# Nanobody variants against a bacterial C_GCAxxG_C_C family protein

The target, a bacterial C_GCAxxG_C_C family protein: MESRVEQAIERHKRGFNCAQAVACTYCDLAGVSEDVMFRMMEGFGAGMGAMECTCGAVSGAVAVAGMKNSNGRDLANSKGKTYQLSRKITNEFREKNGSTVCKDLKGVETKQVLRSCDGCIADAAELVEKILFTQE

The starting nanobody, numbered sequentially along its chain: QVQLQESGGGLVQAGGSLRLSCAASGSTSSLVAMGWYRQAPGKQRELVAHSFIGGITIYADSVKGRFTISRDNAKNTVYLQMNSLKPEDTAVYYCNARDNGEYYSRKDYWGQGTQVTVSS

Predicted complex (target, then binder):
Amino acid sequence: MESRVEQAIERHKRGFNCAQAVACTYCDLAGVSEDVMFRMMEGFGAGMGAMECTCGAVSGAVAVAGMKNSNGRDLANSKGKTYQLSRKITNEFREKNGSTVCKDLKGVETKQVLRSCDGCIADAAELVEKILFTQE
Amino acid sequence: QVQLQESGGGLVQAGGSLRLSCAASGSTSSLVAMGWYRQAPGKQRELVAHSFIGGITIYADSVKGRFTISRDNAKNTVYLQMNSLKPEDTAVYYCNARDNGEYYSRKDYWGQGTQVTVSS
């Protein structure tokens, strides 16, 4: 597929938070309307509101993994495979950036930014494409 | 541009120790991480340990508890203390430095590699 990383960055510039920017960019491929994804992911921004939890860009990527891979509520047997995808995303993001935790990435306590917000969005979007939507 | 110089590799018996070092020179002010990857013959390069700014470190599961990464920011040098070495640790060890630049750019710099051989 052609890369959508720049589209995710553009969504962020239009006021989407990090989770919304990543997840909404791939919502069509995940079978979810953009408005539903936008509303659902709003609470995951800023590391779930106070920077203490998971980076919103990572949360958005994991949400796409769930939407793409889940067999739905009527065939509740896909969680193991979905967890494998989520673990690949989170592990590779952590290898690139040192942490998946919002405050670590932004340097709230250390005063040193590990990865900018746009960098986190770009990295997470690349992982969505690599892990969920390509054969390589 | 960033240049990396590794040292400290060699031959050691199983159960022994080695200490690797890697000094960075050049345009080092924007580096956010320095660390080590390794590559055994016929295998892909894999993470061993990385030290990020802010005191954050990550380790491969296979080396946790045996290897310790440390960093001297004044010298732009990273060290890998490798204890309790096993034959499966035999590989070429590559220093890596990571520059996250402006916005969302990223650049990785690599050293030439240093051989570590662990005999049984």
């Amino acid at each position: 597929m052609e890369s959508r990383v720049e589209q995710a960055i553009e969504r962020h510039k239009r006021g989407f938070n990090c989770a919304q920017a990543v997840a909404c960019t791939y919502c069509d491929l995940a079978g979810v309307s953009e408005d539903v994804m936008f509303r659902m992911m709003e609470g995951f921004g800023a590391g779930m509101g106070a920077m203490e939890c998971t980076c919103g860009a990572v949360s958005g990527a994991v949400a796409v993994a769930g939407m793409k891979n889940s067999n739905g509520r009527d065939l509740a047997n896909s969680k193991g495979k979905t967890y494998q995808l989520s673990r690949k995303i989170t592990n590779e993001f952590r290898e690139k950036n040192g942490s998946t935790v919002c405050k670590d990435l932004k340097g709230v306590e250390t005063k040193q930014v590990l990865r900018s917000c746009d960098g986190c969005i770009a990295d997470a979007a690349e992982l969505v494409e690599k892990i969920l939507f390509t054969q390589e | 541009q960033v240049q990396l110089q590794e040292s400290g590799g060699g031959l050691v018996q199983a159960g022994g120790s080695l200490r690797l070092s890697c000094a960075a020179s050049g345009s080092t002010s924007s580096l956010v991480a320095m660390g080590w990857y390794r590559q055994a013959p016929g295998k892909q390069r894999e993470l061993v340990a990385h030290s990020f700014i802010g005191g954050i470190t990550i380790y491969a599961d296979s080396v946790k508890g045996r290897f310790t990464i440390s960093r001297d920011n004044a010298k732009n040098t990273v060290y890998l203390q490798m204890n309790s070495l096993k034959p499966e640790d035999t590989a070429v060890y590559y220093c890596n430095a990571r520059d996250n630049g402006e916005y969302y750019s990223r650049k990785d710099y690599w050293g030439q590699g240093t051989q570590v051989t662990v005999s049984s």

Every structure here, and every gain or loss in binding, was computed rather than measured.

## F52Y

Let's talk about F52Y, which hurt predicted binding. In the binder's CDR2, F52 lay against target K96, N97, G98 and L114. Tyrosine kept most of that packing and hydrogen-bonded to the backbone of target E95 and K96. Those bonds may not have repaid the cost of taking a hydroxyl out of water. The starting design remained the parent sequence.

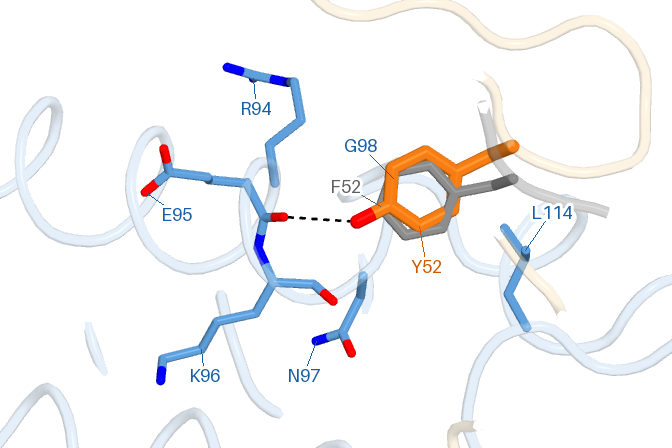
F52Y beside target E95, K96, N97, G98 and L114, with the old side chain gray, the new one orange and target residues blue. Here and below, any dashes link polar atoms that lie close in one sampled model; some don't hold up in repeat predictions, and the text doesn't count them.

## I58E and S105Q

I58E with S105Q was expected to weaken binding greatly. The binder's I58, in CDR2, had rested on target R94, E95 and G98, while its S105, in CDR3, made a backbone hydrogen bond to target R115. The variant could not be placed reliably. A new carboxylate near target E95 might have been repelled, but the two changes were not separated.

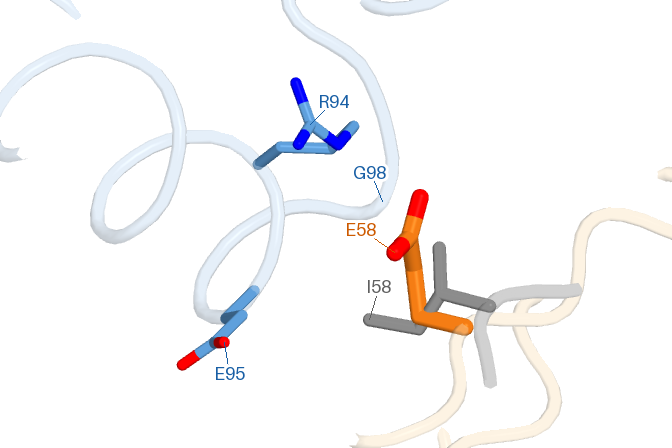
I58E near target R94, E95 and G98.

## I56Y and R106A

Binding was evaluated for I56Y with R106A, which lowered the predicted affinity. The binder's I56, in CDR2, had touched target G98 and D104. Its R106, in CDR3, had hydrogen-bonded to target N97 and the K96 backbone and formed a salt bridge with D123. Alanine can supply none of those side-chain bonds, though with two changes and an uncertain pose, the cause stayed open.

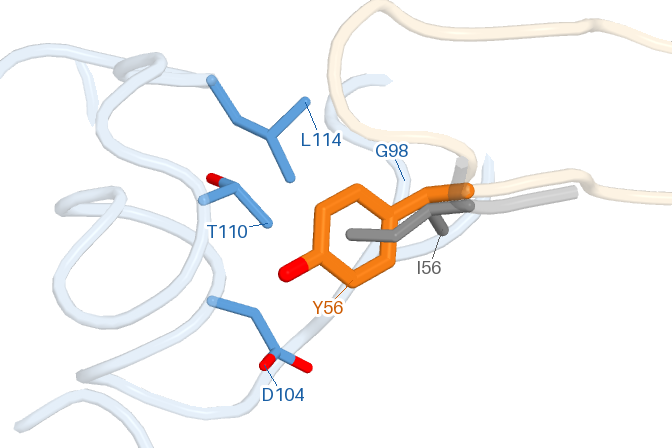
I56Y among target G98, D104, T110 and L114.

## I53Q and I58L

So here's the deal with the I53Q and I58L variant: it was predicted to bind better. In CDR2, I53 had packed against target Q112 and L114. Glutamine kept the Q112 contact and traded the other for a hydrogen bond to the target's V113 backbone. Leucine at 58 covered the same target residues as isoleucine. Either the new bond or a subtly better fit could have helped, and this became the parent sequence.

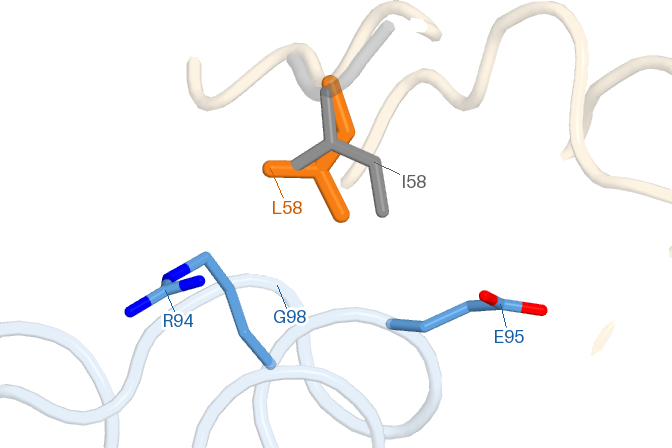
I58L against target R94, E95 and G98.

## V32H and R98M

By the model's reckoning, the variant with V32H and R98M was a weaker binder than the parent sequence. In CDR1, V32 had only grazed the target, whereas histidine packed on target L114 and bonded to its backbone. In CDR3, methionine touched target K96 but could not replace arginine's hydrogen bonds to the E95 and K96 backbone. The binder's Q53 also lost its bond to target V113, so the losses plausibly outweighed the gain.

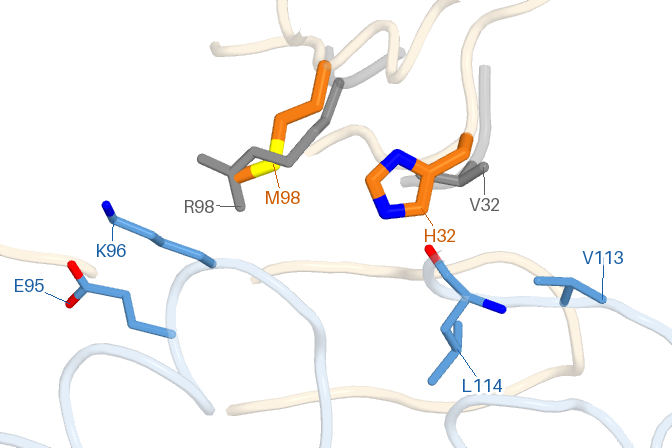
R98M and V32H with target E95, K96, V113 and L114.

## F52E

Let's turn to F52E, which badly hurt predicted binding. No dependable pose emerged. Glutamate replaced the ring that had covered target K96, N97, G98 and L114 with a smaller, charged group. Together with the tyrosine result, this suggested that the site favored a broad, mostly nonpolar surface, despite the nearby lysine.

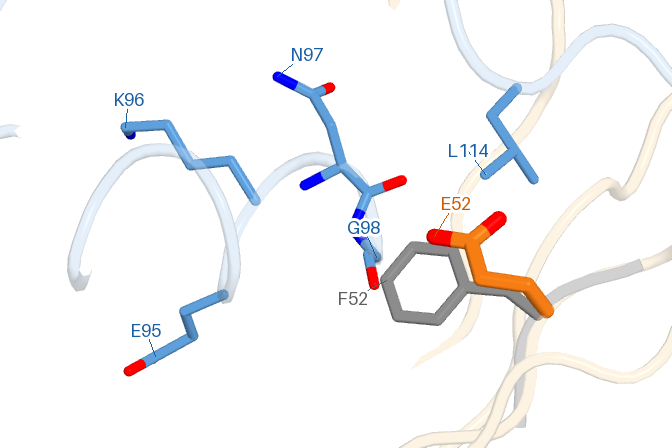
F52E laid onto the parent's pose, near target E95, K96, N97, G98 and L114.

## I56F, Y103R, S105P and R106K

Together, I56F, Y103R, S105P and R106K were expected to weaken binding. The binder's F56 reached target T110 and L114, and K106 kept arginine's main bonds. In CDR3, R103 gained a salt bridge to target E6 and a backbone bond to R115, but lost those to S116 and G119. Proline, which has no backbone NH, left position 105 without steady contact, and the binder's Y104 also lost its bond to target R115. A disturbed CDR3 backbone was one possible explanation.

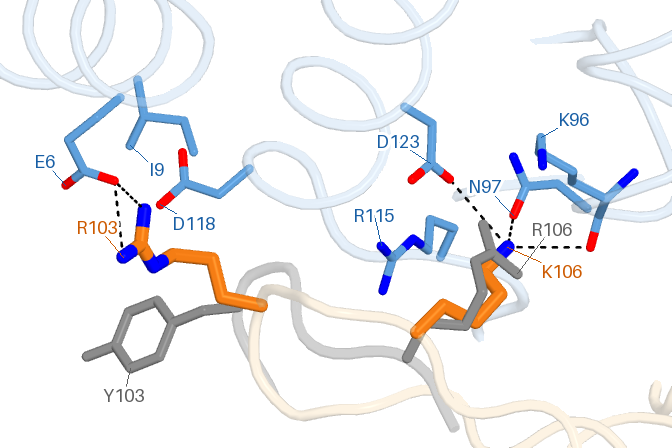
R106K and Y103R with target E6, K96, N97, R115 and D123.

## Q53N, R98A, S105G and R106S

Binding was evaluated for Q53N, R98A, S105G and R106S, which together cut the predicted affinity sharply. The model found no convincing arrangement. Both binder arginines, which had bonded around target E95, K96, N97 and D123, gave way to short side chains. Asparagine also shortened position 53, and glycine may have loosened CDR3, so no single change could be blamed.

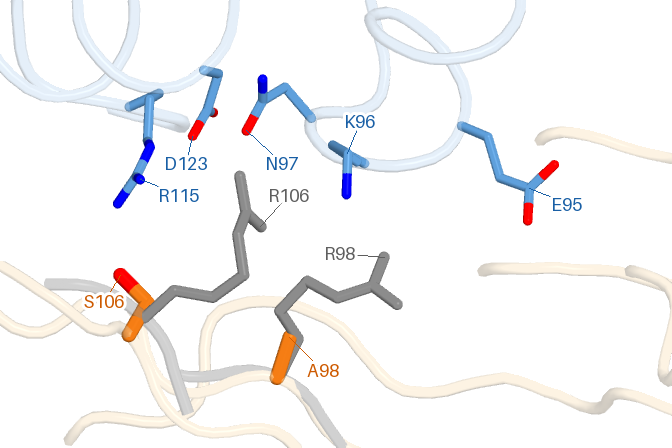
R106S and R98A laid onto the parent's pose, near target E95, K96, N97, R115 and D123.

## Y103S

So here's the deal with Y103S: it bound better in the prediction. Tyrosine and serine made the same backbone hydrogen bonds to target S116 and G119. The ring was evidently dispensable, though the contacts did not explain the gain. This variant became the parent sequence.

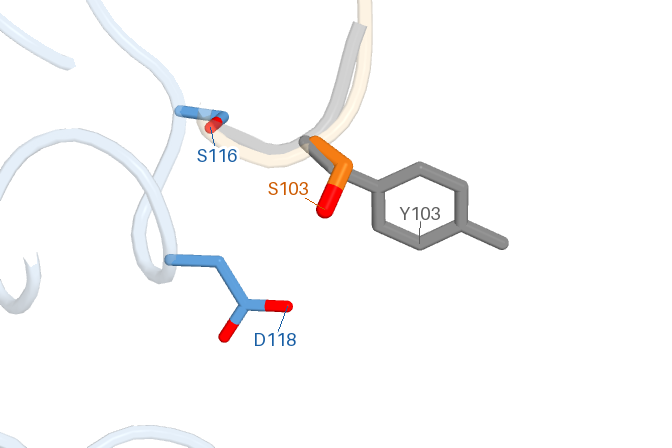
Y103S beside target S116 and D118.

## T28I, F52W, S103Q and Y104T

By the model's reckoning, T28I, F52W, S103Q and Y104T made a stronger binder than the parent sequence. Position 28, in CDR1, had no lasting target contact either way. Tryptophan offered a larger ring to the same four target residues, and Q103 preserved the backbone bonds. T104 gave up target I9 but still packed on D118 and A122 and bonded to R115 through its backbone.

Elsewhere, the binder's Q53 and G54 lost hydrogen bonds, and its I56 left target G98. Fuller packing by tryptophan might have compensated, but that change was not isolated. All four were carried forward.

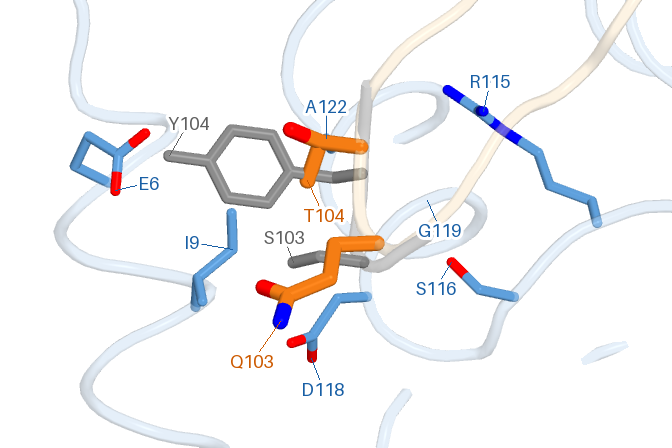
Y104T and S103Q with target I9, R115, S116, D118, G119 and A122.

## T104E and R106D

Let's talk about T104E with R106D, which did great harm to predicted binding. The pose became unreliable. In the parent sequence, binder position 104 touched target D118 and position 106 paired with target D123. Both changes therefore put negative charge where the target already had it, making repulsion a reasonable inference.

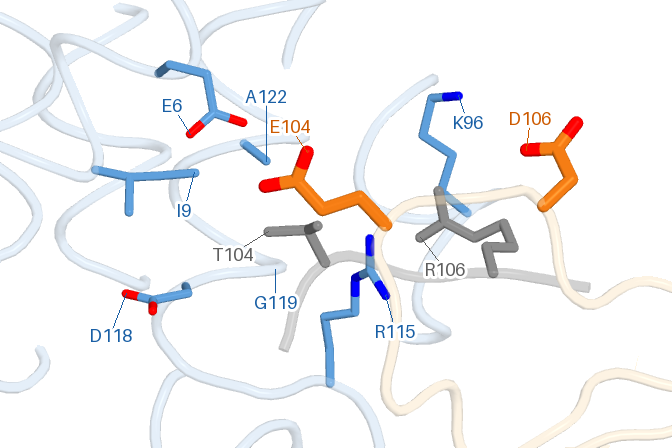
R106D and T104E laid onto the parent's pose, near target K96, R115, D118 and A122.

## G54P, L58V, R98W and R106E

The combination of G54P, L58V, R98W and R106E was expected to weaken binding severely. It yielded no trustworthy complex. Proline constrained CDR2 near target Q112, and valine shortened the side chain facing target R94 and G98. Tryptophan displaced the arginine that had bonded to the target's E95 backbone, while glutamate reversed the charge facing target D123. Any of these could have contributed.

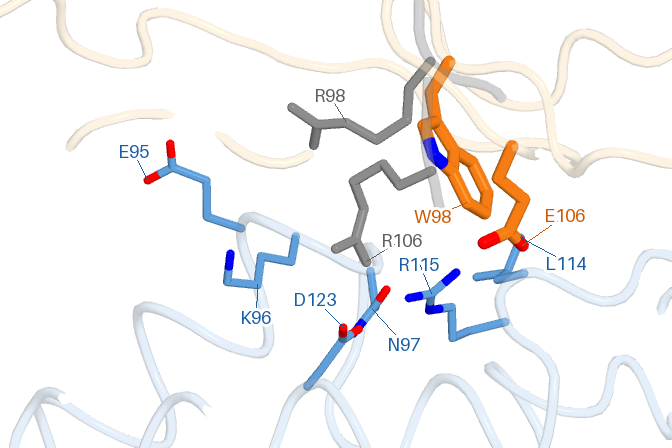
R106E and R98W laid onto the parent's pose, near target E95, K96, N97, R115 and D123.

## W52F, Q53I, L58I and T104G

Binding was evaluated for W52F, Q53I, L58I and T104G, which came out far weaker in the model. The three CDR2 positions returned to their starting residues and kept their target partners, with I53 regaining target L114. Glycine kept the backbone bond to target R115 but lost the packing on D118 and A122. Despite some new contacts, the binder's Y37 and R98 lost their bonds to target E95, and its N100 lost one to target N97. Smaller side chains at 52 and 104 may have loosened the fit.

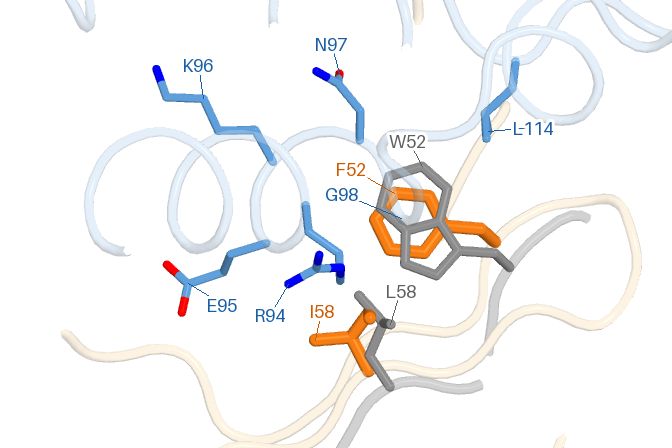
W52F and L58I with target R94, E95, K96, N97, G98 and L114.

## I56Y

So here's the deal with I56Y on its own: it was predicted to bind much worse. Isoleucine had touched target D104, whereas tyrosine lay against target R94 and G98. The binder's framework residues Y37 and L47 both lost contact with target E95, and its R106 stopped packing on target K96. The bulky ring may have nudged the binder out of place, consistent with the earlier losses in variants carrying an aromatic residue here.

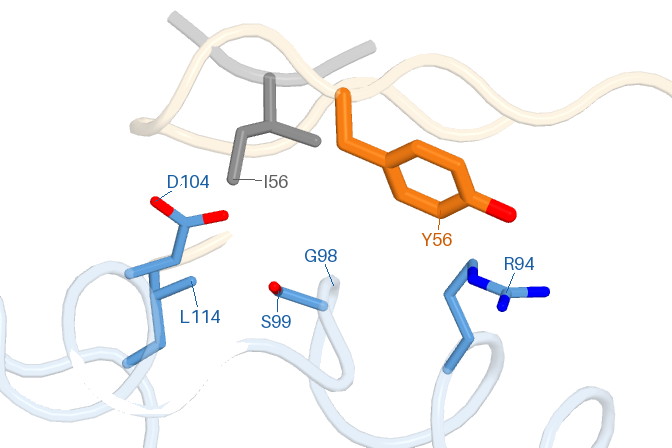
I56Y among target R94, G98, S99 and D104.

## L58K, R98Y, S105V and R106M

By the model's reckoning, L58K, R98Y, S105V and R106M produced a far weaker binder than the parent sequence. Its position on the target was unresolved. Lysine brought positive charge toward target R94, valine added branching near target R115, and both CDR3 arginines were replaced. Methionine could not form the salt bridge to target D123, though that was only one candidate cause.

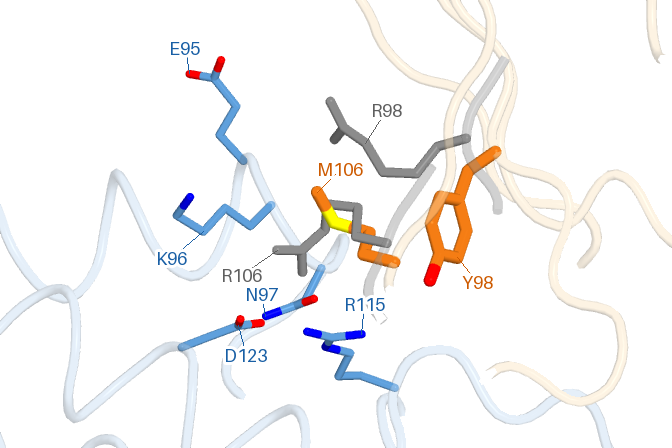
R106M and R98Y laid onto the parent's pose, near target E95, K96, N97, R115 and D123.

## N100D

Let's consider N100D, which sharply reduced predicted binding. In CDR3, N100 had hydrogen-bonded to target N97 and the L114 backbone, and had both packed on and bonded to R115. Aspartate merely brushed target R115, and the binder's R106 lost its salt bridge to target D123. The two side chains are nearly the same shape, but only asparagine has an NH2 to donate hydrogen bonds. That donor apparently mattered more than a negative charge near arginine.

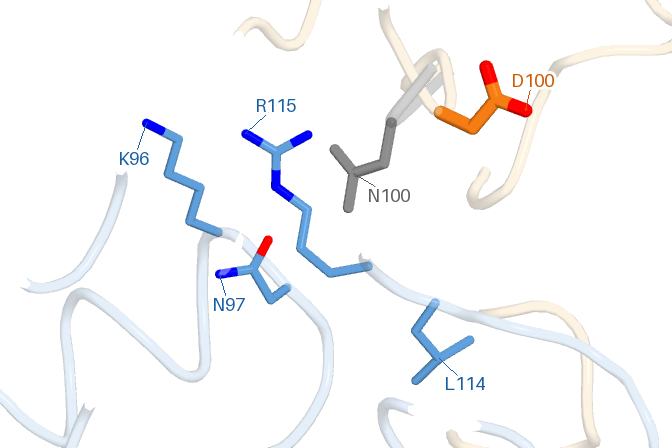
N100D with target K96, N97, L114 and R115.

## I56F, L58A, S105Y and R106F

I56F, L58A, S105Y and R106F were together expected to weaken binding greatly. The model could not settle how this variant sat. Alanine left little to pack on target R94 and G98, three new rings may have crowded the interface, and position 106 lost its charge. Their separate effects were unknown.

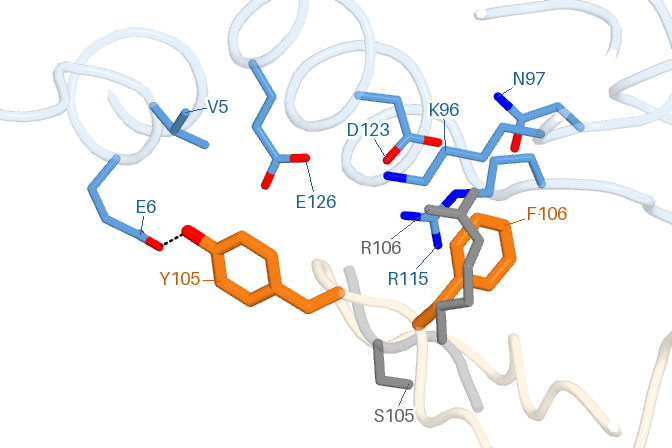
R106F and S105Y near target K96, N97, R115 and D123.

## What the predictions favored

The best design carried T28I, F52W, I53Q, I58L, Y103Q and Y104T relative to the start. It was predicted to bind far better than the starting nanobody, with a confidently modelled interface.

Its sequence: QVQLQESGGGLVQAGGSLRLSCAASGSISSLVAMGWYRQAPGKQRELVAHSWQGGITLYADSVKGRFTISRDNAKNTVYLQMNSLKPEDTAVYYCNARDNGEQTSRKDYWGQGTQVTVSS

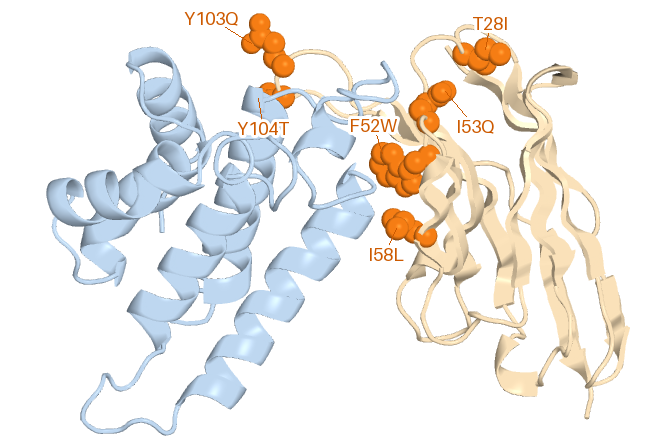
The whole final complex, with the target pale blue, the binder pale orange and the side chains that differ from the start as orange spheres.

In CDR2, the predictions favored a large, mostly nonpolar ring at 52, over target K96 to G98 and L114, with aliphatic side chains at 56 and 58. Glutamine suited 53, beside target Q112, while framework Y37 and L47 met target E95.

In CDR3, they favored asparagine at 100, bonding to target N97 and the L114 backbone. They also favored keeping arginine at 98, for the target's E95 backbone, and at 106, for target N97 and D123, although neither arginine was changed alone. Binder positions 103 to 105 held target R115, S116 and G119 through backbone bonds. Neither 103 nor 104 needed a ring, and threonine at 104 sufficed to pack on target D118 and A122.

The clearest things to avoid, by these predictions, were tyrosine or glutamate at 52, tyrosine at 56 and aspartate at 100. Acidic residues at 58, 104 or 106, proline at 105 and glycine at 104 also appeared only in variants predicted to be weaker, though always alongside other changes.